Designing a minibinder against 4-oxalocrotonate tautomerase

The target is the bacterial enzyme 4-oxalocrotonate tautomerase, or possibly one domain of it.

Target sequence: MPFINMTVREGALTTEQRHETMARLTDALMFWEKVPETPAARKIMKGWVYEVAADADYIGGSPDHEKPFYFIEVRILSGRLDVLGKQGIIRDFAEIIMRIENSERTPENLRRVWVTINELDRDDWGIGGHTDWLRDYTSALEELS

Its binding site is mostly helical and is met by helices 1 and 3 of a 77-residue minibinder.

Starting binder: MSELDEEIEKLLRLADKQLRKHDAEGFGDEKHRAYFEELRDESRRARTDRDKEILAEKLVAFTFDLHDQFEAKKRAQ

This is the structural model for those sequences.
């Protein structure tokens, strides 16, 4: 049930690069969360890309920097990731961005990728207007059987 | 047993029912059977509500995928 937001300035990625980035980030998250790599499981992996204006990516309060910065936010149910999973996601997301950009993995380039992981209690996570979504899916499967 | 344990048992039955539907039509797949057995073994070892919730989500996803594959194969006949 995780959610991936990536914020980056307009023009940093082509449409093709944006699509590949989100696919690879989703795959990495599914791997570390130990979600089966299946079509149905992918349908509950939500993601968005927010593009800020080309001159609205600030470092030190200035938009004057040659290379874009990436803010990637993960929202996930508490307990789905241990420390190794969090470290793995943070490492893999930075590697994916470098690959997409065709950039060398220098400390300077890697520092342009910022990742946060926000853990939520099940009671704070609503799907379909309630927090008991597992029971809803089970009922739907009973109707199909 | 808890409500979550009952939900998992129901999900296991629903997944098994989908596998039997595949077998009856000649769509059986050893990889599906192996994965089902892995999930059933996991259900015997799961201790915390978190582990059980993860298992239930895997069963939901697996059973939906089995259903969708069955319907697609039926259309292709």
């Amino acid at each position: 049930m995780p959610f991936i937001n990536m914020t980056v300035r307009e023009g940093a990625l082509t449409t093709e690069q944006r699509h590949e980035t989100m696919a690879r980030l989703t795959d990495a998250l599914m791997f570390w969360e130990k979600v089966p790599e299946t079509p149905a499981a992918r349908k509950i992996m939500k993601g968005w890309v927010y593009e800020v204006a080309a001159d609205a990516d600030y470092i030190g309060g200035s938009p004057d920097h040659e290379k874009p910065f990436y803010f990637i936010e993960v929202r996930i149910l508490s307990g789905r990731l241990d420390v190794l999973g969090k470290q793995g996601i943070i490492r893999d997301f930075a590697e994916i961005i470098m690959r997409i950009e065709n950039s060398e993995r220098t400390p300077e380039n890697l520092r342009r990728v910022w990742v946060t992981i926000n853990e939520l209690d099940r009671d704070d996570w609503g799907i379909g207007g309630h927090t008991d979504w597992l029971r809803d899916y089970t009922s739907a499967l009973e109707e199909l059987s | 047993m808890s409500e979550l344990d009952e939900e998992i048992e129901k999900l296991l039955r629903l997944a098994d029912k989908q596998l039997r539907k595949h077998d009856a039509e000649g769509f059986g797949d050893e990889k599906h059977r192996a994965y089902f057995e892995e999930l059933r073994d996991e259900s015997r070892r799961a201790r915390t509500d978190r582990d059980k919730e993860i298992l239930a989500e895997k069963l939901v996803a697996f059973t939906f995928d089995l259903h969708d594959q069955f319907e697609a194969k039926k259309r292709a006949q």

On the target, W133, L134, Y137, T138, L141 and L144 form a largely nonpolar helical face. The site also includes a loop-to-helix stretch around P36, T38 and A41, and charged residues such as K43, R80, R122, R135 and E142.

All structures and binding effects described here are computed, not measured. Each variant makes one or more swaps in the template, the best binder so far, and is compared with it.

1. What happens when R50->H and A61->F are made together in helix 3? R50 rests against the target's S78 and G79, hydrogen bonding to the S78 backbone, while A61 touches target A41. Result: a predicted gain, and both swaps enter the template. H50 only grazes target G79 and R80, whereas F61 reaches P36, A40, A41, I44 and W133. The ring probably fills a nonpolar hollow that alanine leaves open, though the effects of the two swaps cannot be separated.

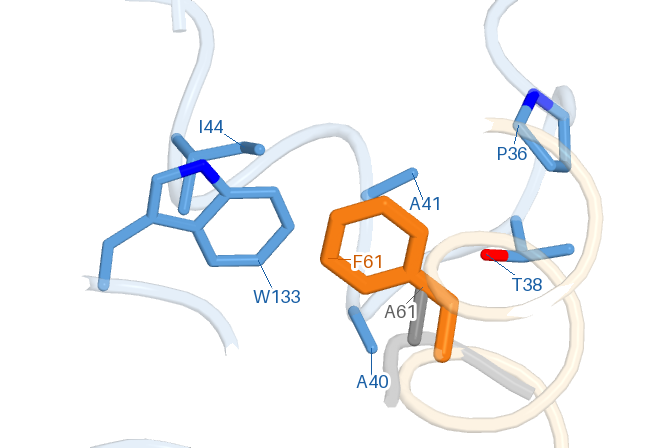
A61->F, with the old side chain gray, the new one orange, and target residues P36, T38, A40, A41, I44 and W133 blue. In every panel, a dashed line is a polar contact in that particular model; the text goes by what most predictions agree on, which may be fewer bonds.

2. How does the binder respond to K10->T in helix 1 with H67->I in helix 3? K10 touches target T138 and forms a salt bridge with E142, and H67 lies against target L144. Result: predicted binding is about the same, so the template stays. T10 still touches E142 and I67 still meets L144. The salt bridge may be worth little, as is common for exposed charge pairs, unless the swaps offset each other.

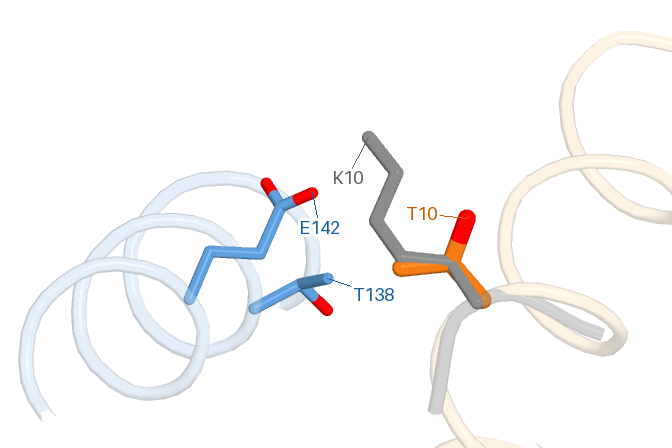
K10->T beside target T138 and E142.

3. What does I54->M do in helix 3, where isoleucine only brushes the target's R80? Result: the swap is predicted to stabilize the complex and is carried forward. M54 lies against target K34 and R80. Methionine is longer and more flexible, which probably lets it reach the hydrocarbon portions of these loop residues.

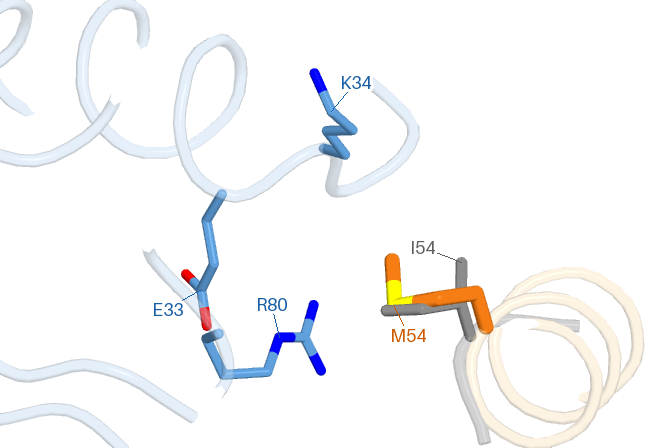
I54->M with target E33, K34 and R80.

4. What follows from pairing F61->Y with D65->L in helix 3? F61 sits among target P36, A40, A41, I44 and W133, while D65 hydrogen bonds to target T38 and the A40 backbone. Result: a large predicted loss, and neither swap is kept. The binder cannot be placed reliably, so its new contacts are unknown. Leucine cannot make aspartate's hydrogen bonds, and tyrosine may push a hydroxyl into nonpolar surroundings; either could be responsible.

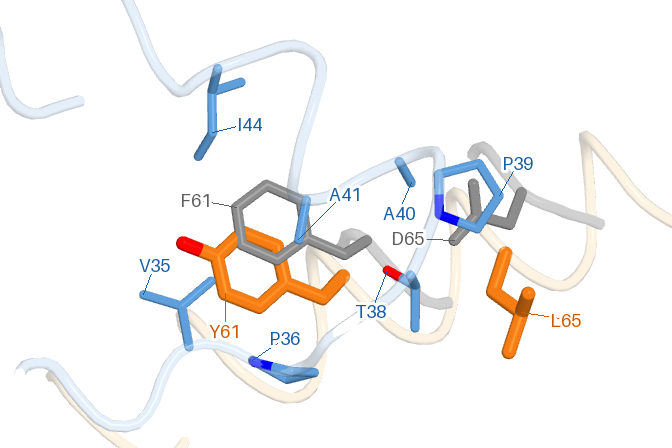
F61->Y and D65->L with target residues including P36, T38, A40 and I44.

5. How do T63->W and D65->F fare together in helix 3? T63 touches target L141, and D65 makes its hydrogen bonds to target T38 and A40. Result: the variant underperforms badly in silico and is dropped. The binder docks differently, with W63 on target P36 and F65 on L134 and L141. Added bulk, lost hydrogen bonds or both may make the original arrangement unfavorable.

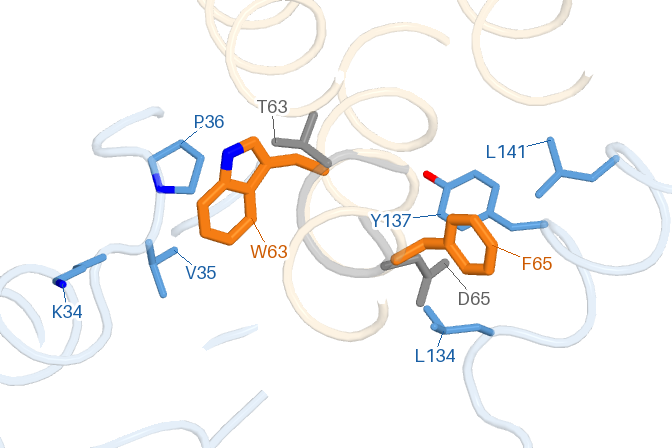
T63->W and D65->F near target P36, L134, Y137 and L141, with the old binder overlaid on the new pose.

6. What is the effect of V60->I in helix 3, where valine rests on the target's L134, Y137 and L141? Result: the modelled interface holds level, and the template keeps valine. I60 meets the same residues, and binder E53 picks up a contact with target L134. Valine seems to cover this nonpolar patch adequately already.

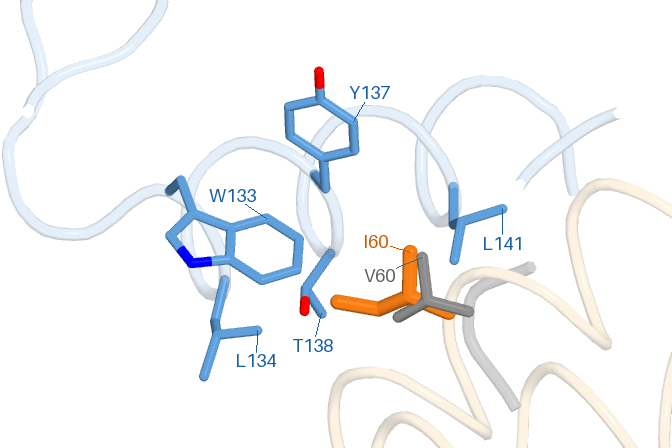
V60->I facing target W133, L134, Y137, T138 and L141.

7. What comes of L11->F in helix 1, where leucine lies against target T138? Result: predicted binding is much weaker, so leucine stays. F11 still touches T138, but binder E3 loses its salt bridge to target R135, and binder E7 loses its hydrogen bond and packing with T138. The ring probably fits this space less well than leucine and displaces the start of the helix.

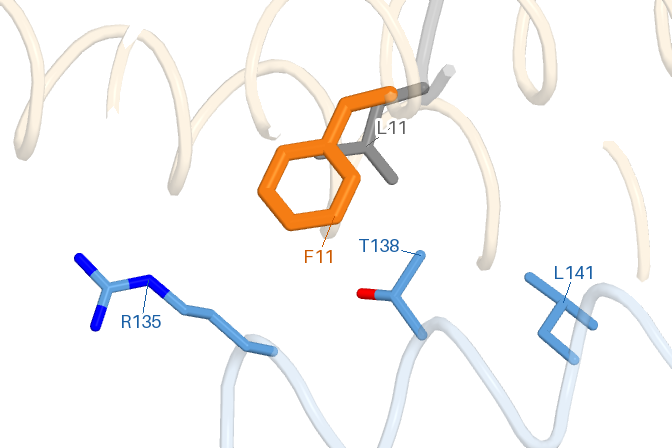
L11->F with target R135, T138 and L141.

8. What if D65->R reverses a charge in helix 3, replacing the aspartate that hydrogen bonds to target T38 and the A40 backbone? Result: the swap is predicted to destabilize the complex severely and is discarded. R65 touches T38 but makes neither bond. Binder F61 loses target W133 and binder D68 loses its salt bridge to target K43, although binder K10 and F64 gain contacts with target T138 and A40, respectively. A short carboxylate can accept a hydrogen bond from a backbone amide near the start of a helix. Arginine cannot, which likely unsettles this region.

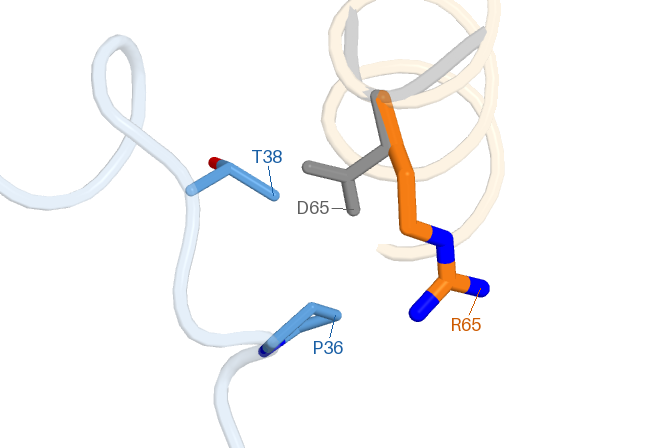
D65->R near target P36 and T38, with the old binder overlaid on the new pose.

9. How does L14->F play out in helix 1, where leucine contacts the target's L141 and E142? Result: the modelled interface deteriorates, and the template is unchanged. F14 keeps both contacts and adds target S145, while binder K10 no longer packs against E142. The ring may crowd its neighbor, so touching more of the target need not mean a better fit.

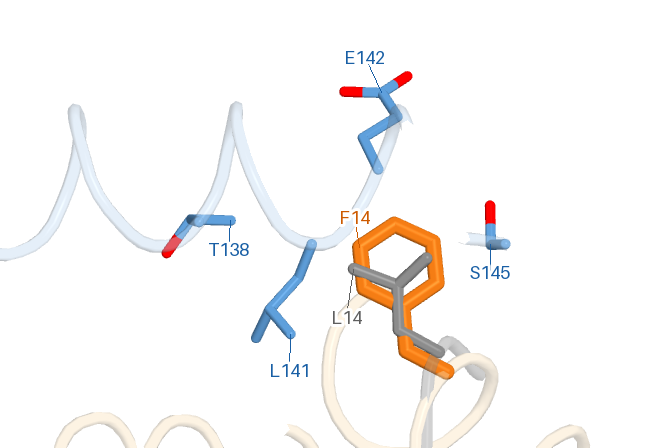
L14->F beside target T138, L141, E142 and S145.

10. What does E7->M change in helix 1, where glutamate touches and hydrogen bonds to target T138? Result: the variant outperforms the template in silico and replaces it. M7 lies across target L134, R135 and T138, and binder E53 gains a contact with L134. Broader nonpolar packing appears to be worth more here than the hydrogen bond.

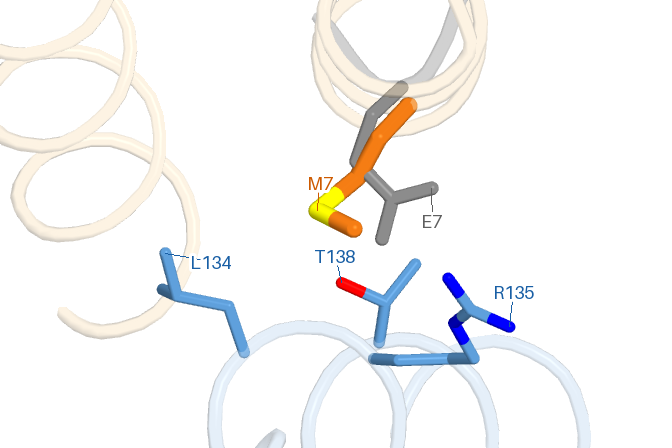
E7->M with target L134, R135 and T138.

11. What about E25->R, at a helix 1 position with no lasting contact with the target? Result: predicted binding is essentially unchanged, and the swap is not adopted. R25 also stays clear of the target, which probably explains why its charge matters so little.

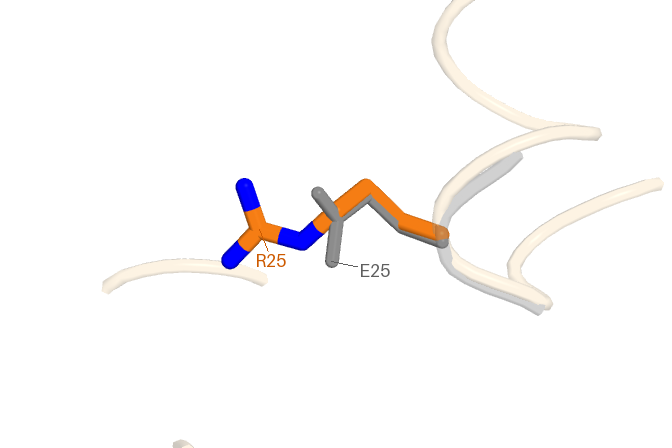
E25->R, with no target residue near enough to draw.

12. Where does H50->Q in helix 3 lead, given that histidine only skims the target's G79? Result: neither a predicted gain nor a loss, so histidine remains. Q50 hydrogen bonds to the G79 backbone, while binder K58 loses contact with target P36. The two changes may cancel, or a bond at this edge may simply add little.

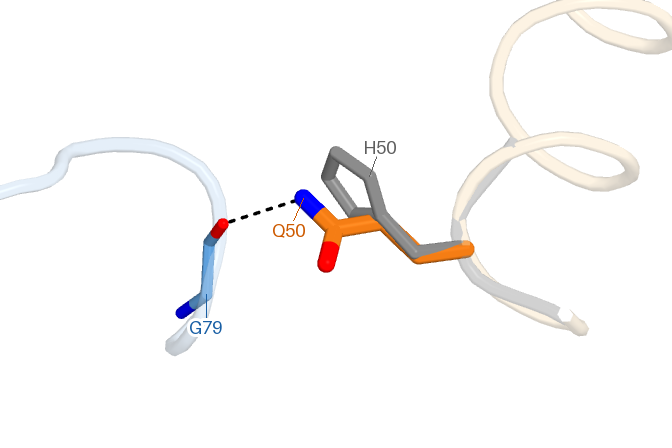
H50->Q beside target G79.

13. What happens with K58->E in helix 3, where lysine leans on target P36? Result: a large predicted loss, and lysine is retained. E58 still touches P36, but binder F61 loses target P36 and A41, and binder D65 loses its hydrogen bond to target T38. A new salt bridge from D65 to target K43 and a contact from binder Y35 to T38 do not compensate. The charge reversal seems to shift the binder, loosening the fit of the F61 ring.

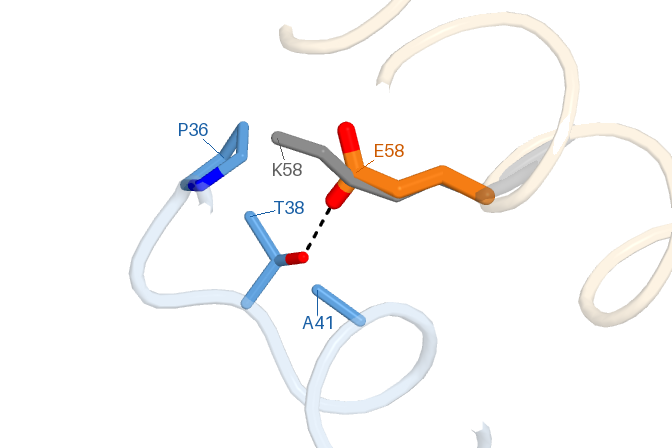
K58->E near target P36, T38 and A41, with the old binder overlaid on the new pose.

14. How does V60->I behave now that the template carries M7? Here the helix 3 valine touches target Y137 and L141. Result: the variant matches the template in silico, and valine stays. I60 adds a contact with target L134, perhaps redundant because binder M7, E53 and A56 already cover that residue.

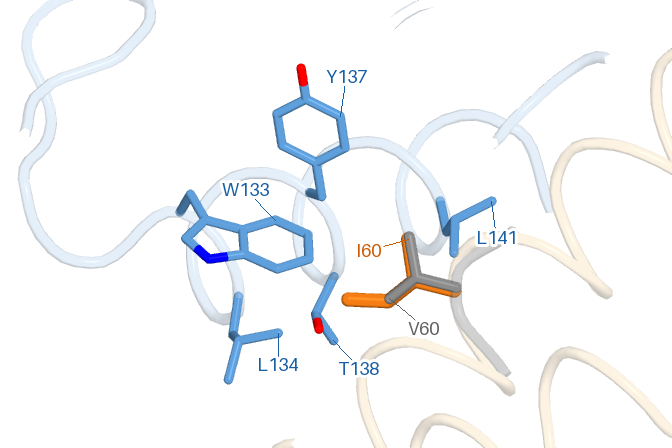
V60->I among target W133, L134, Y137, T138 and L141.

15. What do K10->T in helix 1 and F64->Y in helix 3 do together? K10 forms a salt bridge with target E142, and F64 rests on target Y137, L141 and L144. Result: predicted binding hardly moves, and neither swap is kept. T10 touches E142 without the charge pairing, and Y64 keeps Y137 and L141 but loses L144. Both positions seem to have some latitude, though neither swap is tested alone.

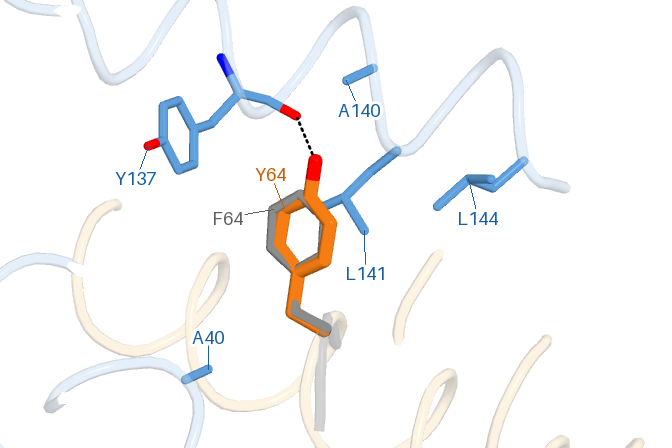
F64->Y with target A40, Y137, A140, L141 and L144.

16. What is the effect of L11->T, which replaces the helix 1 leucine lying against target T138? Result: the modelled interface deteriorates sharply, and the swap is rejected. T11 scarcely reaches T138, and binder E53 loses its contact with target L134. Threonine is shorter, more polar and less suited to a helix. Since phenylalanine also fares poorly, this position probably depends on leucine's size and shape.

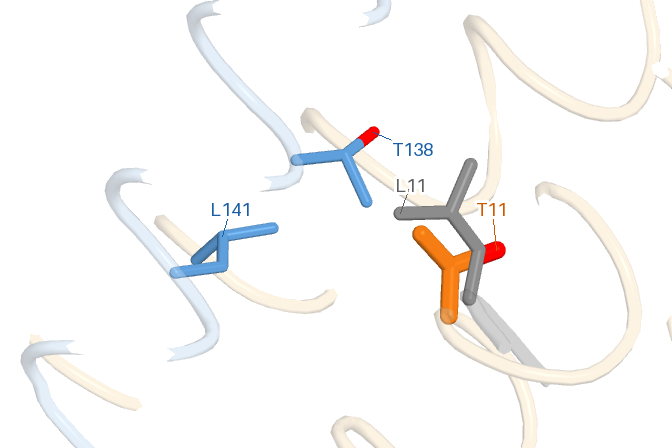
L11->T beside target T138 and L141.

The best design overall is variant 10, which carries E7->M, R50->H, I54->M and A61->F. Its predicted binding is much stronger than that of the starting binder, and its interface is modelled with confidence.

Final binder: MSELDEMIEKLLRLADKQLRKHDAEGFGDEKHRAYFEELRDESRRARTDHDKEMLAEKLVFFTFDLHDQFEAKKRAQ

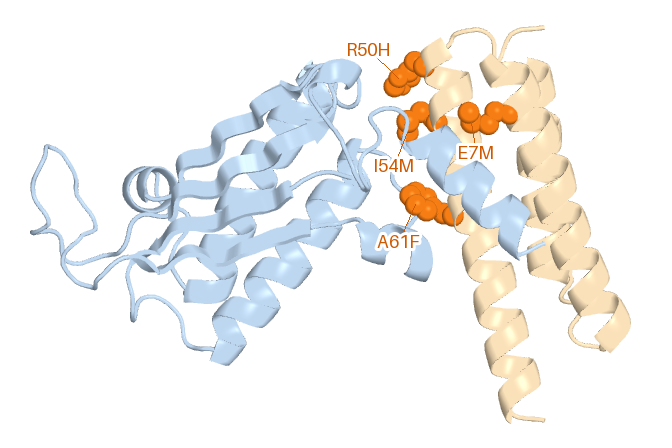
The final complex, with the target pale blue, the binder pale orange, and the side chains changed from the start as orange spheres.

What does this target want from a binder? The predictions favor closely fitted nonpolar side chains along the target helix bearing L134, Y137, T138 and L141. On the binder, that means methionine at 7, leucines at 11 and 14, valine or isoleucine at 60, and an aromatic ring at 64. They also favor a flexible methionine at 54, beside target R80.

Around target P36 to I44, the preferred binder combination is F61 for packing, D65 for hydrogen bonds and K58 against P36, although F61 is never introduced alone. Binder E3, E53, E57 and D68 pair with target R135, R122, R80 and K43, respectively, but no swap tests them directly. Binder positions 10, 25, 50 and 67 appear more tolerant.

The predictions argue against phenylalanine at binder positions 11 and 14, threonine at 11, and glutamate at 58. They also argue for leaving D65 in place, since every variant that replaces it shows a large predicted loss.